The target is an XRE family transcriptional regulator from Pseudomonadota, perhaps only one domain of it; proteins of this family typically bind DNA through a helix-turn-helix. The binder is a nanobody. Every structure and every verdict on binding here is computed; nothing was measured.

Target sequence: MSVLIKTVAEHWEFVSPLVRKPKSEDDYDCLVRAVDELLEITGDDESHPLMSLVDIIGDWIEEWDHTHHPMAQASGEEVLGYMMREHGLTQSDLPGVGTQSVVSEILSGKRKLNLRQIRWLAERFNVPIDVFT

Starting nanobody: QVQLQESGGGLVQAGDSLRLSCTTSGSISRFWYMGWFRQAPGEEREFGASITRRGYTYYADSVKGRFTISRDNAKNTVYLQMNSLKAEDTAVYYCAATRKVRALGIEDYQYWGQGTQVTVSS

Co-folded model of the target and the binder:
Amino acid sequence: MSVLIKTVAEHWEFVSPLVRKPKSEDDYDCLVRAVDELLEITGDDESHPLMSLVDIIGDWIEEWDHTHHPMAQASGEEVLGYMMREHGLTQSDLPGVGTQSVVSEILSGKRKLNLRQIRWLAERFNVPIDVFT
Amino acid sequence: QVQLQESGGGLVQAGDSLRLSCTTSGSISRFWYMGWFRQAPGEEREFGASITRRGYTYYADSVKGRFTISRDNAKNTVYLQMNSLKAEDTAVYYCAATRKVRALGIEDYQYWGQGTQVTVSS
């Protein structure tokens, strides 16, 4: 075993919590925060030693975003669920969409958003209407 | 200090094509997202297209199939090829970029150009 591998093995426990592909939304959120902190350290220095770590973790985050958070791939109903979680909203907090039972049916897929509801949601969350279509 | 400069705007007829360019003062390889936003008179600035560092592309539904975003890291330039232009495409087009690893909306973009006018007469 080379000296390099022995050294890496001895120190792996300090870095392994960060150097792993995400398996859950919580893992992903942790990696996003970590990259933001790393970028604060590196600033505009593209040759900073930590940039290789930023590259590795950033590639995993980008791949996750493409497969799990694509604005163009999620249905409007899935985006609604995401927005409610981000804003701490309950099914009763969306009067422009309807009653709690209407919102529940939309989130379960039993009912589709209509254009009136989509326009209200776009205004409520301050996003383009395409986000929900 | 990152600076973005758009070019390629102008007056064209409906059905025409234009290519917008956005050149940066630094390497674009460190931006996780670059994109084009547009603002029609009296409206809010809206998403048009974006491209990730690895080259994934995303488009607003209103421009899918007509617009193509691309990047050239060697030239530090992002392009927006706009085909089959319509009167509703008339707007000021803004180049934007972010070093944030996540860009879900306009508020996540940190660097902006000054905009280039595109006018499509019918």
């Amino acid at each position: 075993m080379s000296v390099l591998i022995k050294t890496v093995a001895e120190h792996w426990e300090f870095v392994s919590p960060l150097v792993r592909k995400p398996k859950s939304e919580d893992d992903y959120d942790c990696l996003v925060r970590a990259v933001d902190e790393l970028l604060e350290i590196t600033g505009d220095d593209e040759s900073h030693p930590l940039m290789s770590l930023v590259d590795i973790i950033g590639d995993w985050i980008e791949e996750w975003d493409h497969t799990h958070h694509p604005m163009a791939q999620a249905s409007g109903e899935e985006v609604l669920g995401y927005m409610m979680r981000e804003h701490g909203l309950t099914q009763s907090d969306l009067p422009g969409v309807g009653t709690q039972s209407v919102v529940s049916e939309i989130l379960s897929g039993k009912r589709k958003l209509n254009l009136r509801q989509i326009r209200w949601l776009a205004e409520r969350f301050n996003v383009p209407i395409d986000v929900f279509t | 200090q990152v600076q973005l400069q758009e070019s390629g705007g102008g007056l064209v007829q409906a059905g025409d094509s234009l290519r917008l360019s956005c050149t940066t003062s630094g390497s674009i390889s460190r931006f996780w997202y670059m994109g084009w936003f547009r603002q029609a008179p009296g409206e809010e600035r809206e998403f048009g297209a974006s491209i990730t560092r690895r080259g994934y592309t995303y488009y607003a539904d209103s421009v899918k199939g007509r617009f193509t975003i691309s990047r050239d890291n060697a030239k530090n330039t992002v392009y927006l090829q706009m085909n089959s232009l319509k009167a509703e495409d008339t707007a000021v087009y803004y180049c934007a970029a972010t070093r944030k690893v996540r860009a879900l909306g306009i508020e996540d973009y940190q660097y902006w150009g000054q905009g280039t006018q595109v006018t499509v007469s019918s």

Residues are numbered sequentially along each chain, not by an antibody scheme. The target's site is mostly helical and rich in acids, among them Asp55, Asp59, Glu62 and Asp65, with Glu46 on a nearby loop. Between them lies a greasy patch of Val32, Val35 and Ile61. The nanobody brings arginines to the acids and Val101 to the patch. This starting design is the first template, and a variant replaces it only when predicted to bind better.

In the template, binder Arg53 forms salt bridges with target Asp55 and Asp59, while Tyr56 packs against Glu62 and His66. Claim: the Arg53→Leu, Tyr56→Asp variant is a better binder than the template. Agree or disagree?

Prediction: Disagree; it binds far worse, and the template stays. The model finds no trustworthy placement for either new side chain. A likely reason is charge: one substitution removes a positive group and the other adds a negative one beside acids. The pair can't be separated.

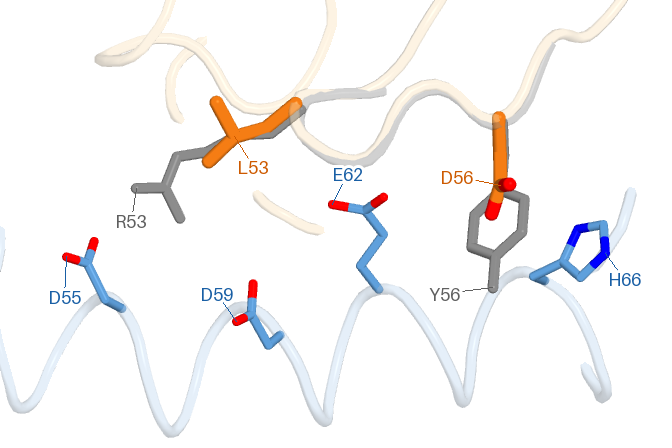
Close-up of Arg53→Leu and Tyr56→Asp, with the old side chains gray, the new ones orange, and target residues Asp55, Asp59, Glu62 and His66 blue. Throughout, dashed lines are the polar contacts of just the one model drawn; the text follows the consensus of the predictions, so the two can differ.

Binder Ile106, in CDR3, has no steady contact with the target. We are deciding which designs to keep, so should the Ile106→Glu variant bind worse than the template?

Prediction: No, about the same, so the template stays. Glu106 makes no steady contact either. The pose shifts, and Arg30 loses a hydrogen bond to the backbone of Glu46, Arg54 its packing on Asp59. The position probably matters little because it sits away from the target.

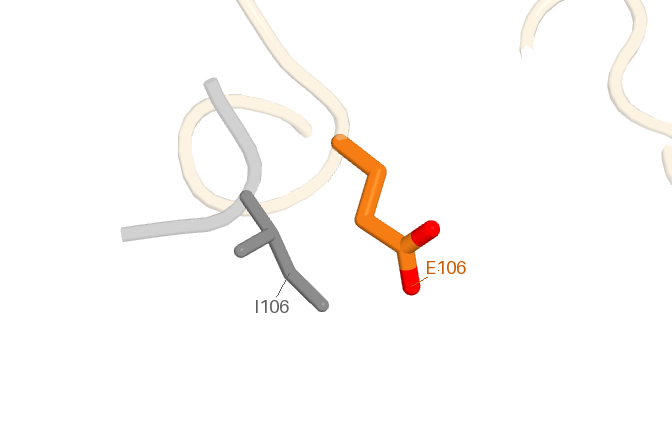
Close-up of Ile106→Glu, with no target residue near enough to be drawn.

Binder Tyr56 lies against target Glu62 and His66. What is the likely effect of Tyr56→Arg?

Prediction: Likely no real change in binding; the template stays. Arg56 keeps both packing contacts and adds a salt bridge with Glu62. Yet the pose shifts, and Arg30 loses its salt bridge with Asp55 while Trp32 gains a hydrogen bond to Glu62. Gains and losses may roughly cancel.

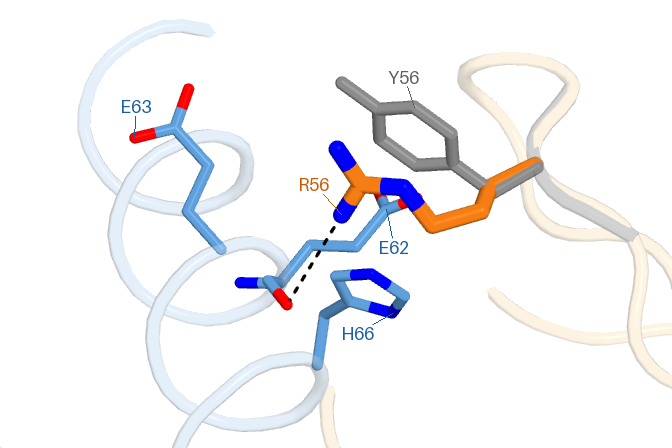
Close-up of Tyr56→Arg, with target residues Glu62, Glu63 and His66.

Binder Arg54 packs on Asp59 and Glu62, and its backbone hydrogen-bonds to Glu62. Val101 fills in against Val32, Val35 and Ile61. Is the binder worse after Arg54→Glu and Val101→Ser than the template is?

Prediction: Yes, it binds worse, and the template stays. Neither new residue is placed confidently. Glu54 would probably be repelled by the neighboring acids, though Ser101 may share the blame.

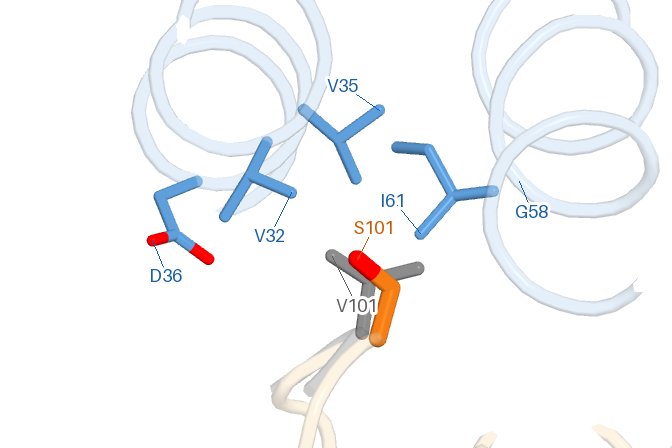
Close-up of Val101→Ser, with target residues Val32, Val35, Asp36, Gly58 and Ile61.

Binder Arg30 forms a salt bridge with Asp55, packs on Glu46 and Met51, and hydrogen-bonds to the backbone of Glu46. Tyr56 again covers Glu62 and His66. If Arg30→Lys and Tyr56→Val were the only differences from the template, would binding remain the same?

Prediction: No, it would decrease; the template stays. The new contacts can't be read with confidence. Lys30 keeps the positive charge, whereas Val56 is smaller than tyrosine and has no polar group, so lost coverage at 56 is one possible cause. The pairing leaves that unproven.

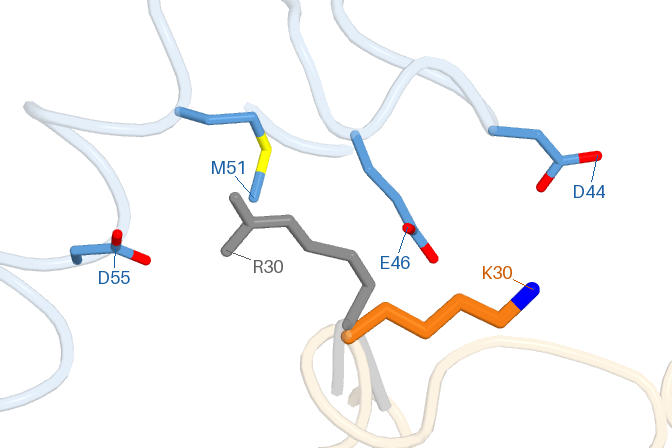
Close-up of Arg30→Lys, with target residues Asp44, Glu46, Met51 and Asp55.

Binder Ser27, in CDR1, only grazes target Glu46. Claim: the Ser27→Met variant is a better binder than the template. Agree or disagree?

Prediction: Disagree; it's about equal, and the template stays. Met27 grazes Glu46 just as lightly. The pose moves and Arg102 loses its packing on Tyr28. A bulkier, greasy side chain probably finds little to hold beside a charged residue.

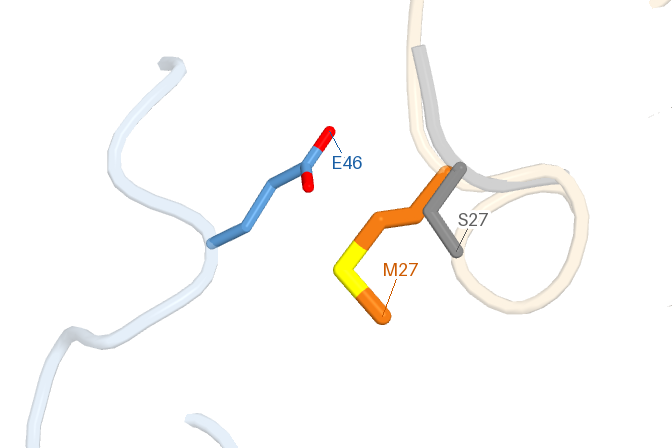
Close-up of Ser27→Met, with target residue Glu46.

Binder Thr52 packs on Glu62 and hydrogen-bonds to it; neighboring Arg54 touches Asp59 and Glu62. May we ask whether the Thr52→Val, Arg54→Tyr variant should bind worse than the template?

Prediction: Yes, far worse, so the template stays. No reliable pose emerges. Valine's side chain can't hydrogen-bond to Glu62, and tyrosine lacks arginine's charge; either loss, or both, could be responsible.

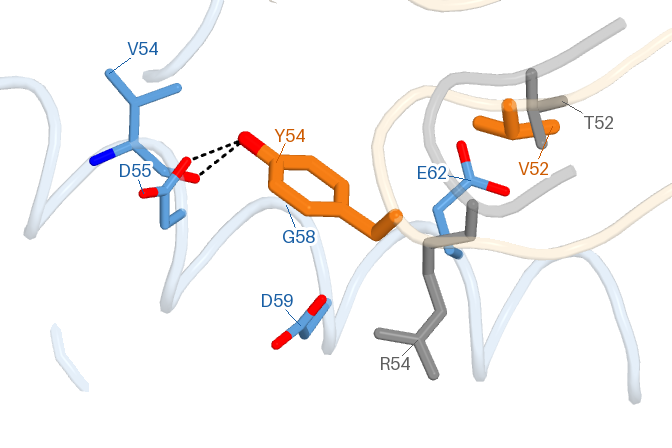
Close-up of Thr52→Val and Arg54→Tyr, with target residues Val54, Asp55, Gly58, Asp59 and Glu62.

Arg54 is at its post by Asp59 and Glu62, and Val101 sits among Val32, Val35 and Ile61. What is the likely effect of Arg54→Tyr with Val101→Phe?

Prediction: Likely a large loss in binding; the template stays. The new side chains have no dependable placement. Phe101 is greasy like valine but much larger, so it may not fit the same space. Tyr54 is a suspect too, and this variant can't tell them apart.

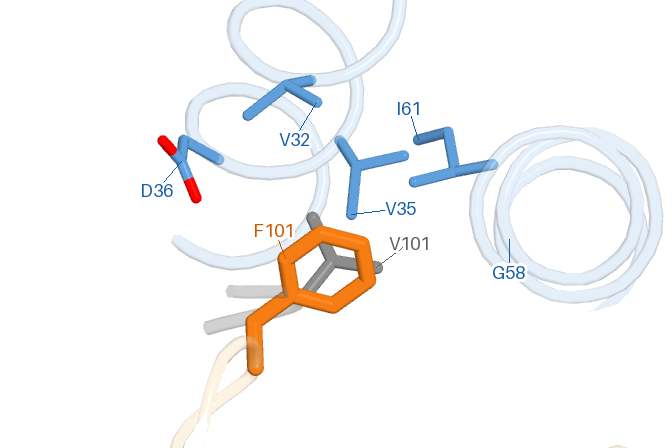
Close-up of Val101→Phe, with target residues Val32, Val35, Asp36, Gly58 and Ile61.

Binder Lys100 has no steady target contact, and Leu104 just brushes Met71. Is the binder worse after Lys100→Arg and Leu104→Gly than the template is?

Prediction: No, it binds about the same, and the template stays. Neither new residue holds the target steadily. Elsewhere, Arg30 loses its hydrogen bond to the backbone of Glu46 and Arg54 its packing on Asp59. Little was at stake at either position, which probably explains the small effect.

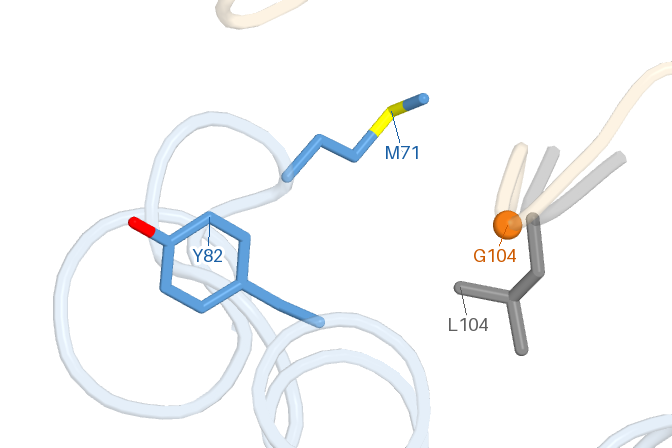
Close-up of Leu104→Gly, with target residues Met71 and Tyr82.

Tyr56 still packs on Glu62 and His66, and Val101 on Val32, Val35 and Ile61. If Tyr56→Trp and Val101→Arg were the only differences from the template, would binding remain the same?

Prediction: No, it would decrease; the template stays. The model commits to no clear pose. Arg101 would bring a charge to a greasy patch, a probable penalty, though Trp56 can't be cleared.

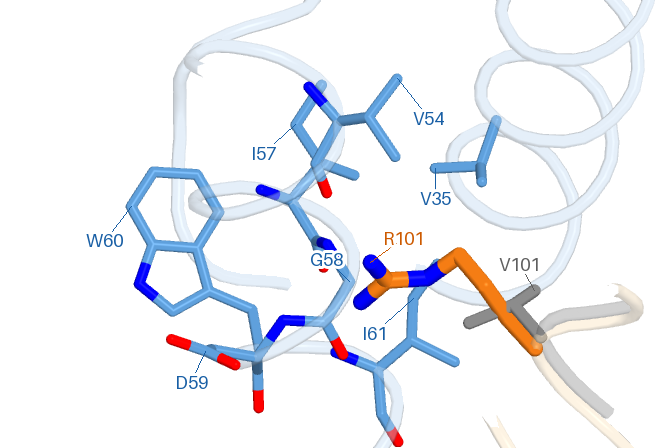
Close-up of Val101→Arg, with target residues Val35, Val54, Ile57, Gly58, Asp59, Trp60 and Ile61.

Arg54 packs on Asp59 and Glu62, with a backbone hydrogen bond to Glu62. Ala103, in CDR3, has no steady contact. Claim: the Arg54→Ser, Ala103→Arg variant is a better binder than the template. Agree or disagree?

Prediction: Agree, it binds better, and both substitutions carry forward into a new template. Ser54 keeps the backbone hydrogen bond to Glu62 and adds one from its side chain. Arg103 packs on Asp65 and Ala72, with a backbone hydrogen bond to Asp65. Placing positive charge by Asp65 plausibly helps, but the two substitutions share the credit.

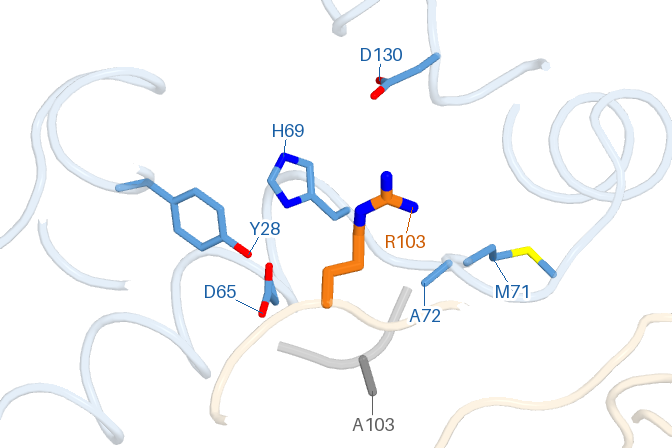
Close-up of Ala103→Arg, with target residues Tyr28, Asp65, His69, Met71, Ala72 and Asp130.

The new template still has Tyr56 against Glu62 and His66. Should the Tyr56→Arg variant, now built on Ser54 and Arg103, bind worse than this template?

Prediction: No, it should bind better, and Arg56 carries forward. It forms a salt bridge with Glu62 and packs on His66, while Trp32 gains a hydrogen bond to Glu62. Ser54 loses its backbone hydrogen bond and Arg99 its salt bridge with Asp44. Opposite charges probably favor Arg56, but the same substitution did little on the starting design, so its value seems to depend on its surroundings.

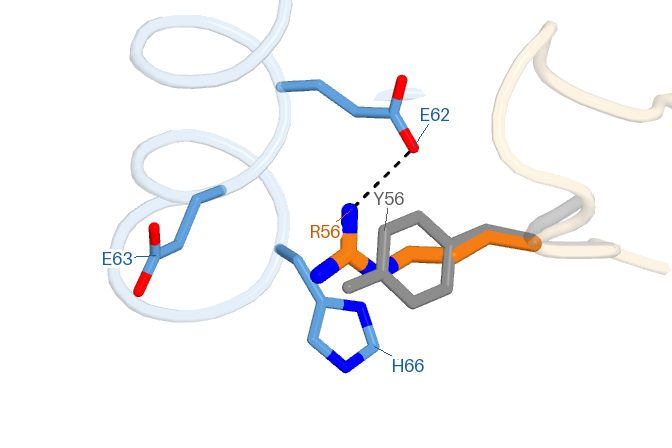
Close-up of Tyr56→Arg in the newer template, with target residues Glu62, Glu63 and His66.

Binder Ser29 has no steady contact, and Tyr33 lightly touches Glu62 and Asp65. What is the likely effect of Ser29→Asn with Tyr33→Phe?

Prediction: Likely a loss in binding; the template stays. Neither new residue holds the target. The pose shifts, costing Tyr58 its hydrogen bond to His66, even as Arg99 regains a salt bridge with Asp44. These mixed changes don't clearly explain the loss.

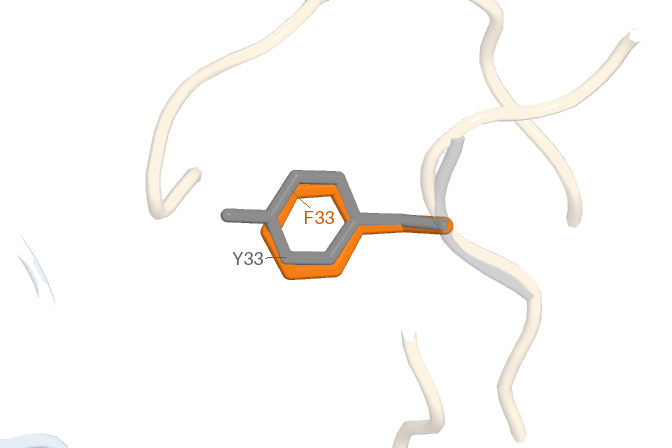
Close-up of Tyr33→Phe, with no target residue near enough to be drawn.

Binder Tyr58 hydrogen-bonds to His66 and packs on Gln73; Ile106 touches nothing steadily. Is the binder worse after Tyr58→Phe and Ile106→Leu than the template is?

Prediction: Yes, it binds far worse, and the template stays. Phe58 still packs on Gln73 but, lacking the hydroxyl, loses the hydrogen bond to His66. That is a likely contributor, though Leu106 came with it and the pose moved as well.

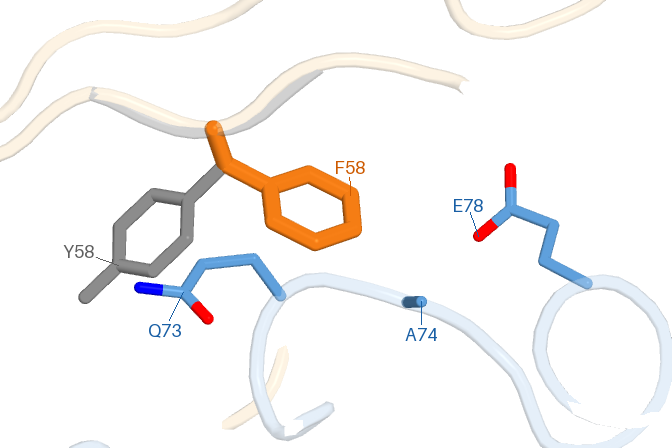
Close-up of Tyr58→Phe, with target residues Gln73, Ala74 and Glu78.

In this template, binder Arg30 packs on Glu46 and forms a salt bridge with it. If Arg30→Gln were the only difference, would binding remain the same?

Prediction: No, it would decrease sharply; the template stays. Gln30 still packs on Glu46 and hydrogen-bonds to it, but it is neutral, so the attraction between opposite charges is gone. That probably hurts, although the size of the drop is surprising given that Arg99 gains a salt bridge with Asp44.

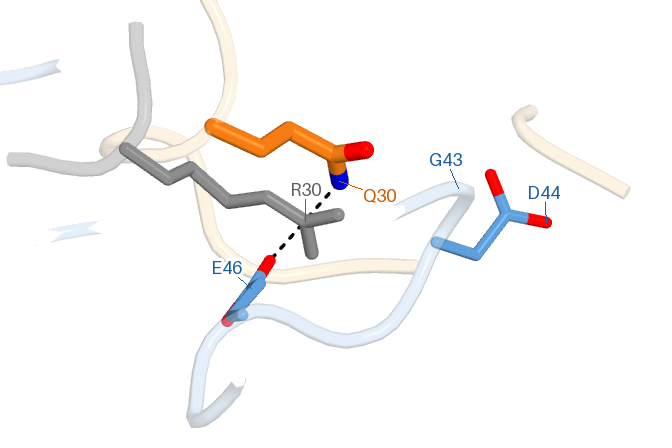
Close-up of Arg30→Gln, with target residues Gly43, Asp44 and Glu46.

Neither Lys100 nor Leu104 has a steady contact in the current template. Claim: the Lys100→Arg, Leu104→Gly variant, now on this newer background, is a better binder than the template. Agree or disagree?

Prediction: Agree, it binds better, and both substitutions carry forward. Arg100 only grazes Asp36 and Leu39, and Gly104 touches nothing steadily. With the shifted pose, Phe47 packs on Met71 and Lys86 hydrogen-bonds to Tyr82, while Glu88 ends up near like-charged Glu86. The direct contacts don't explain the gain; the shift may.

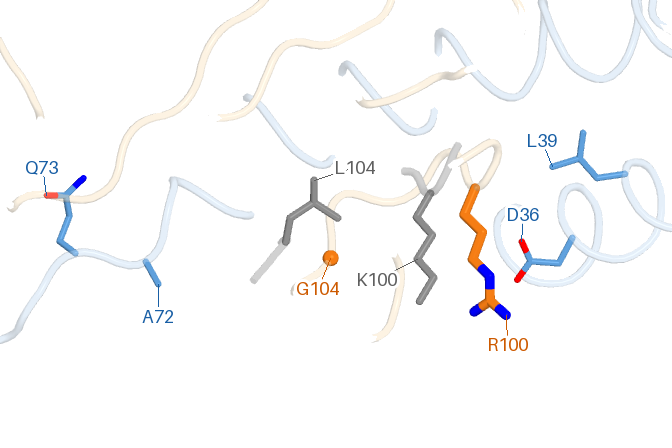
Close-up of Lys100→Arg and Leu104→Gly, with target residues Asp36, Leu39, Ala72 and Gln73.

Binder Trp32 packs on Asp55 and Gly58 and hydrogen-bonds to Glu62; Tyr58 hydrogen-bonds to His66 and packs on Met71. Should the Trp32→Ser, Tyr58→Thr variant bind worse than the template?

Prediction: Yes, far worse, so the template stays. The model can't settle on a pose. Two large aromatic side chains give way to small ones, which probably strips away much of the contact surface; their separate shares are unknown.

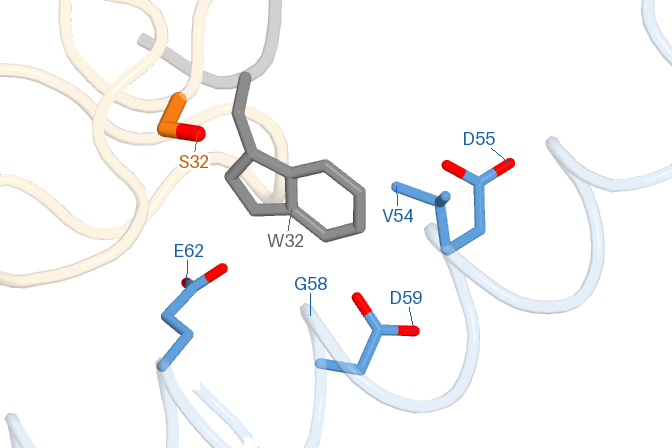
Close-up of Trp32→Ser, with target residues Val54, Asp55, Gly58, Asp59 and Glu62.

Trp32 holds the same contacts. Arg103 packs on Asp65, and its side chain hydrogen-bonds to the backbones of Asp65 and His69. What is the likely effect of Trp32→Phe with Arg103→Val?

Prediction: Likely a large loss in binding; the template stays. Phe32 packs on Val35, Val54 and Gly58 but gives up the hydrogen bond to Glu62. Val103 merely grazes Ala72 and Gln73. Valine has neither charge nor side-chain hydrogen bonds to offer Asp65, a probable cost, but Phe32 may contribute.

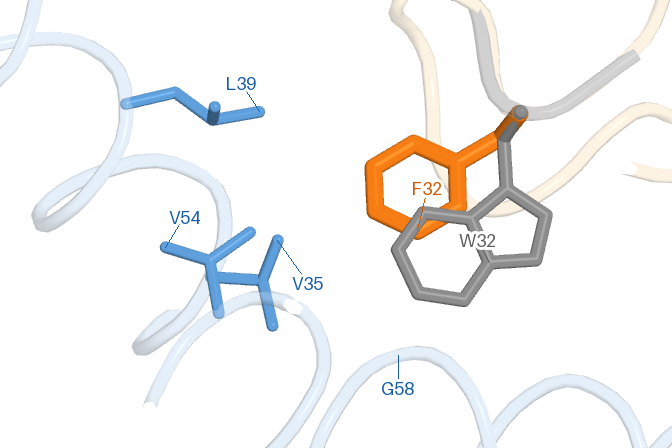
Close-up of Trp32→Phe, with target residues Val35, Leu39, Val54 and Gly58.

Which design stands at the end? It is the template carrying Arg54→Ser, Tyr56→Arg, Lys100→Arg, Ala103→Arg and Leu104→Gly, predicted to bind far better than the starting nanobody.

Final design: QVQLQESGGGLVQAGDSLRLSCTTSGSISRFWYMGWFRQAPGEEREFGASITRSGRTYYADSVKGRFTISRDNAKNTVYLQMNSLKAEDTAVYYCAATRRVRRGGIEDYQYWGQGTQVTVSS

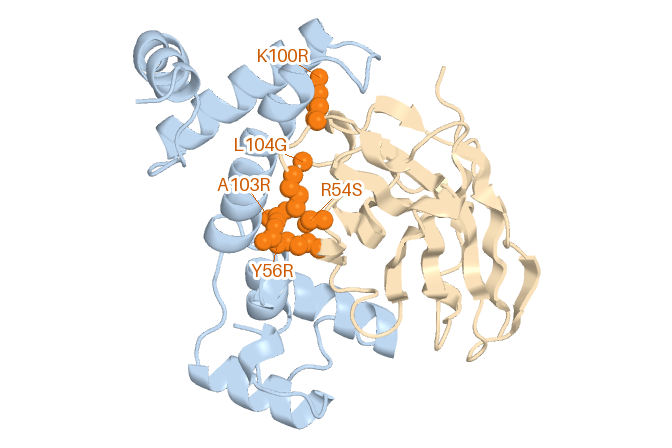
The whole final complex, with the target pale blue, the binder pale orange, and the side chains that differ from the start shown as orange spheres.

What, then, does this target want from a binder? The predictions favor positive charge placed against its acids: Arg30 at Glu46, Arg53 at Asp55, Arg56 at Glu62 and Glu63, and Arg103 at Asp65. Arg30 has the clearest support, since glutamine alone costs a great deal. Arg56 helps only once Ser54 and Arg103 are present.

Not every position near an acid needs an arginine. Small, polar Ser54 sits well by Glu62 in the final design, and Thr52 hydrogen-bonds to the same residue. Trp32 and Tyr58 offer aromatic surface plus a hydrogen bond, and every variant that changes either is predicted to be far worse, though always with a second substitution. Val101 suits the greasy patch: serine, arginine and phenylalanine there all accompany losses, again in pairs.

What should be avoided? The predictions disfavor acids at 54 and 56, where the target is already negative, though each was tried only alongside another change. Positions with little contact, such as 27 and 106, offer less to gain, but they aren't always idle: the paired change at 100 and 104 is neutral on one background and helpful on another. A substitution is best judged again when its surroundings change.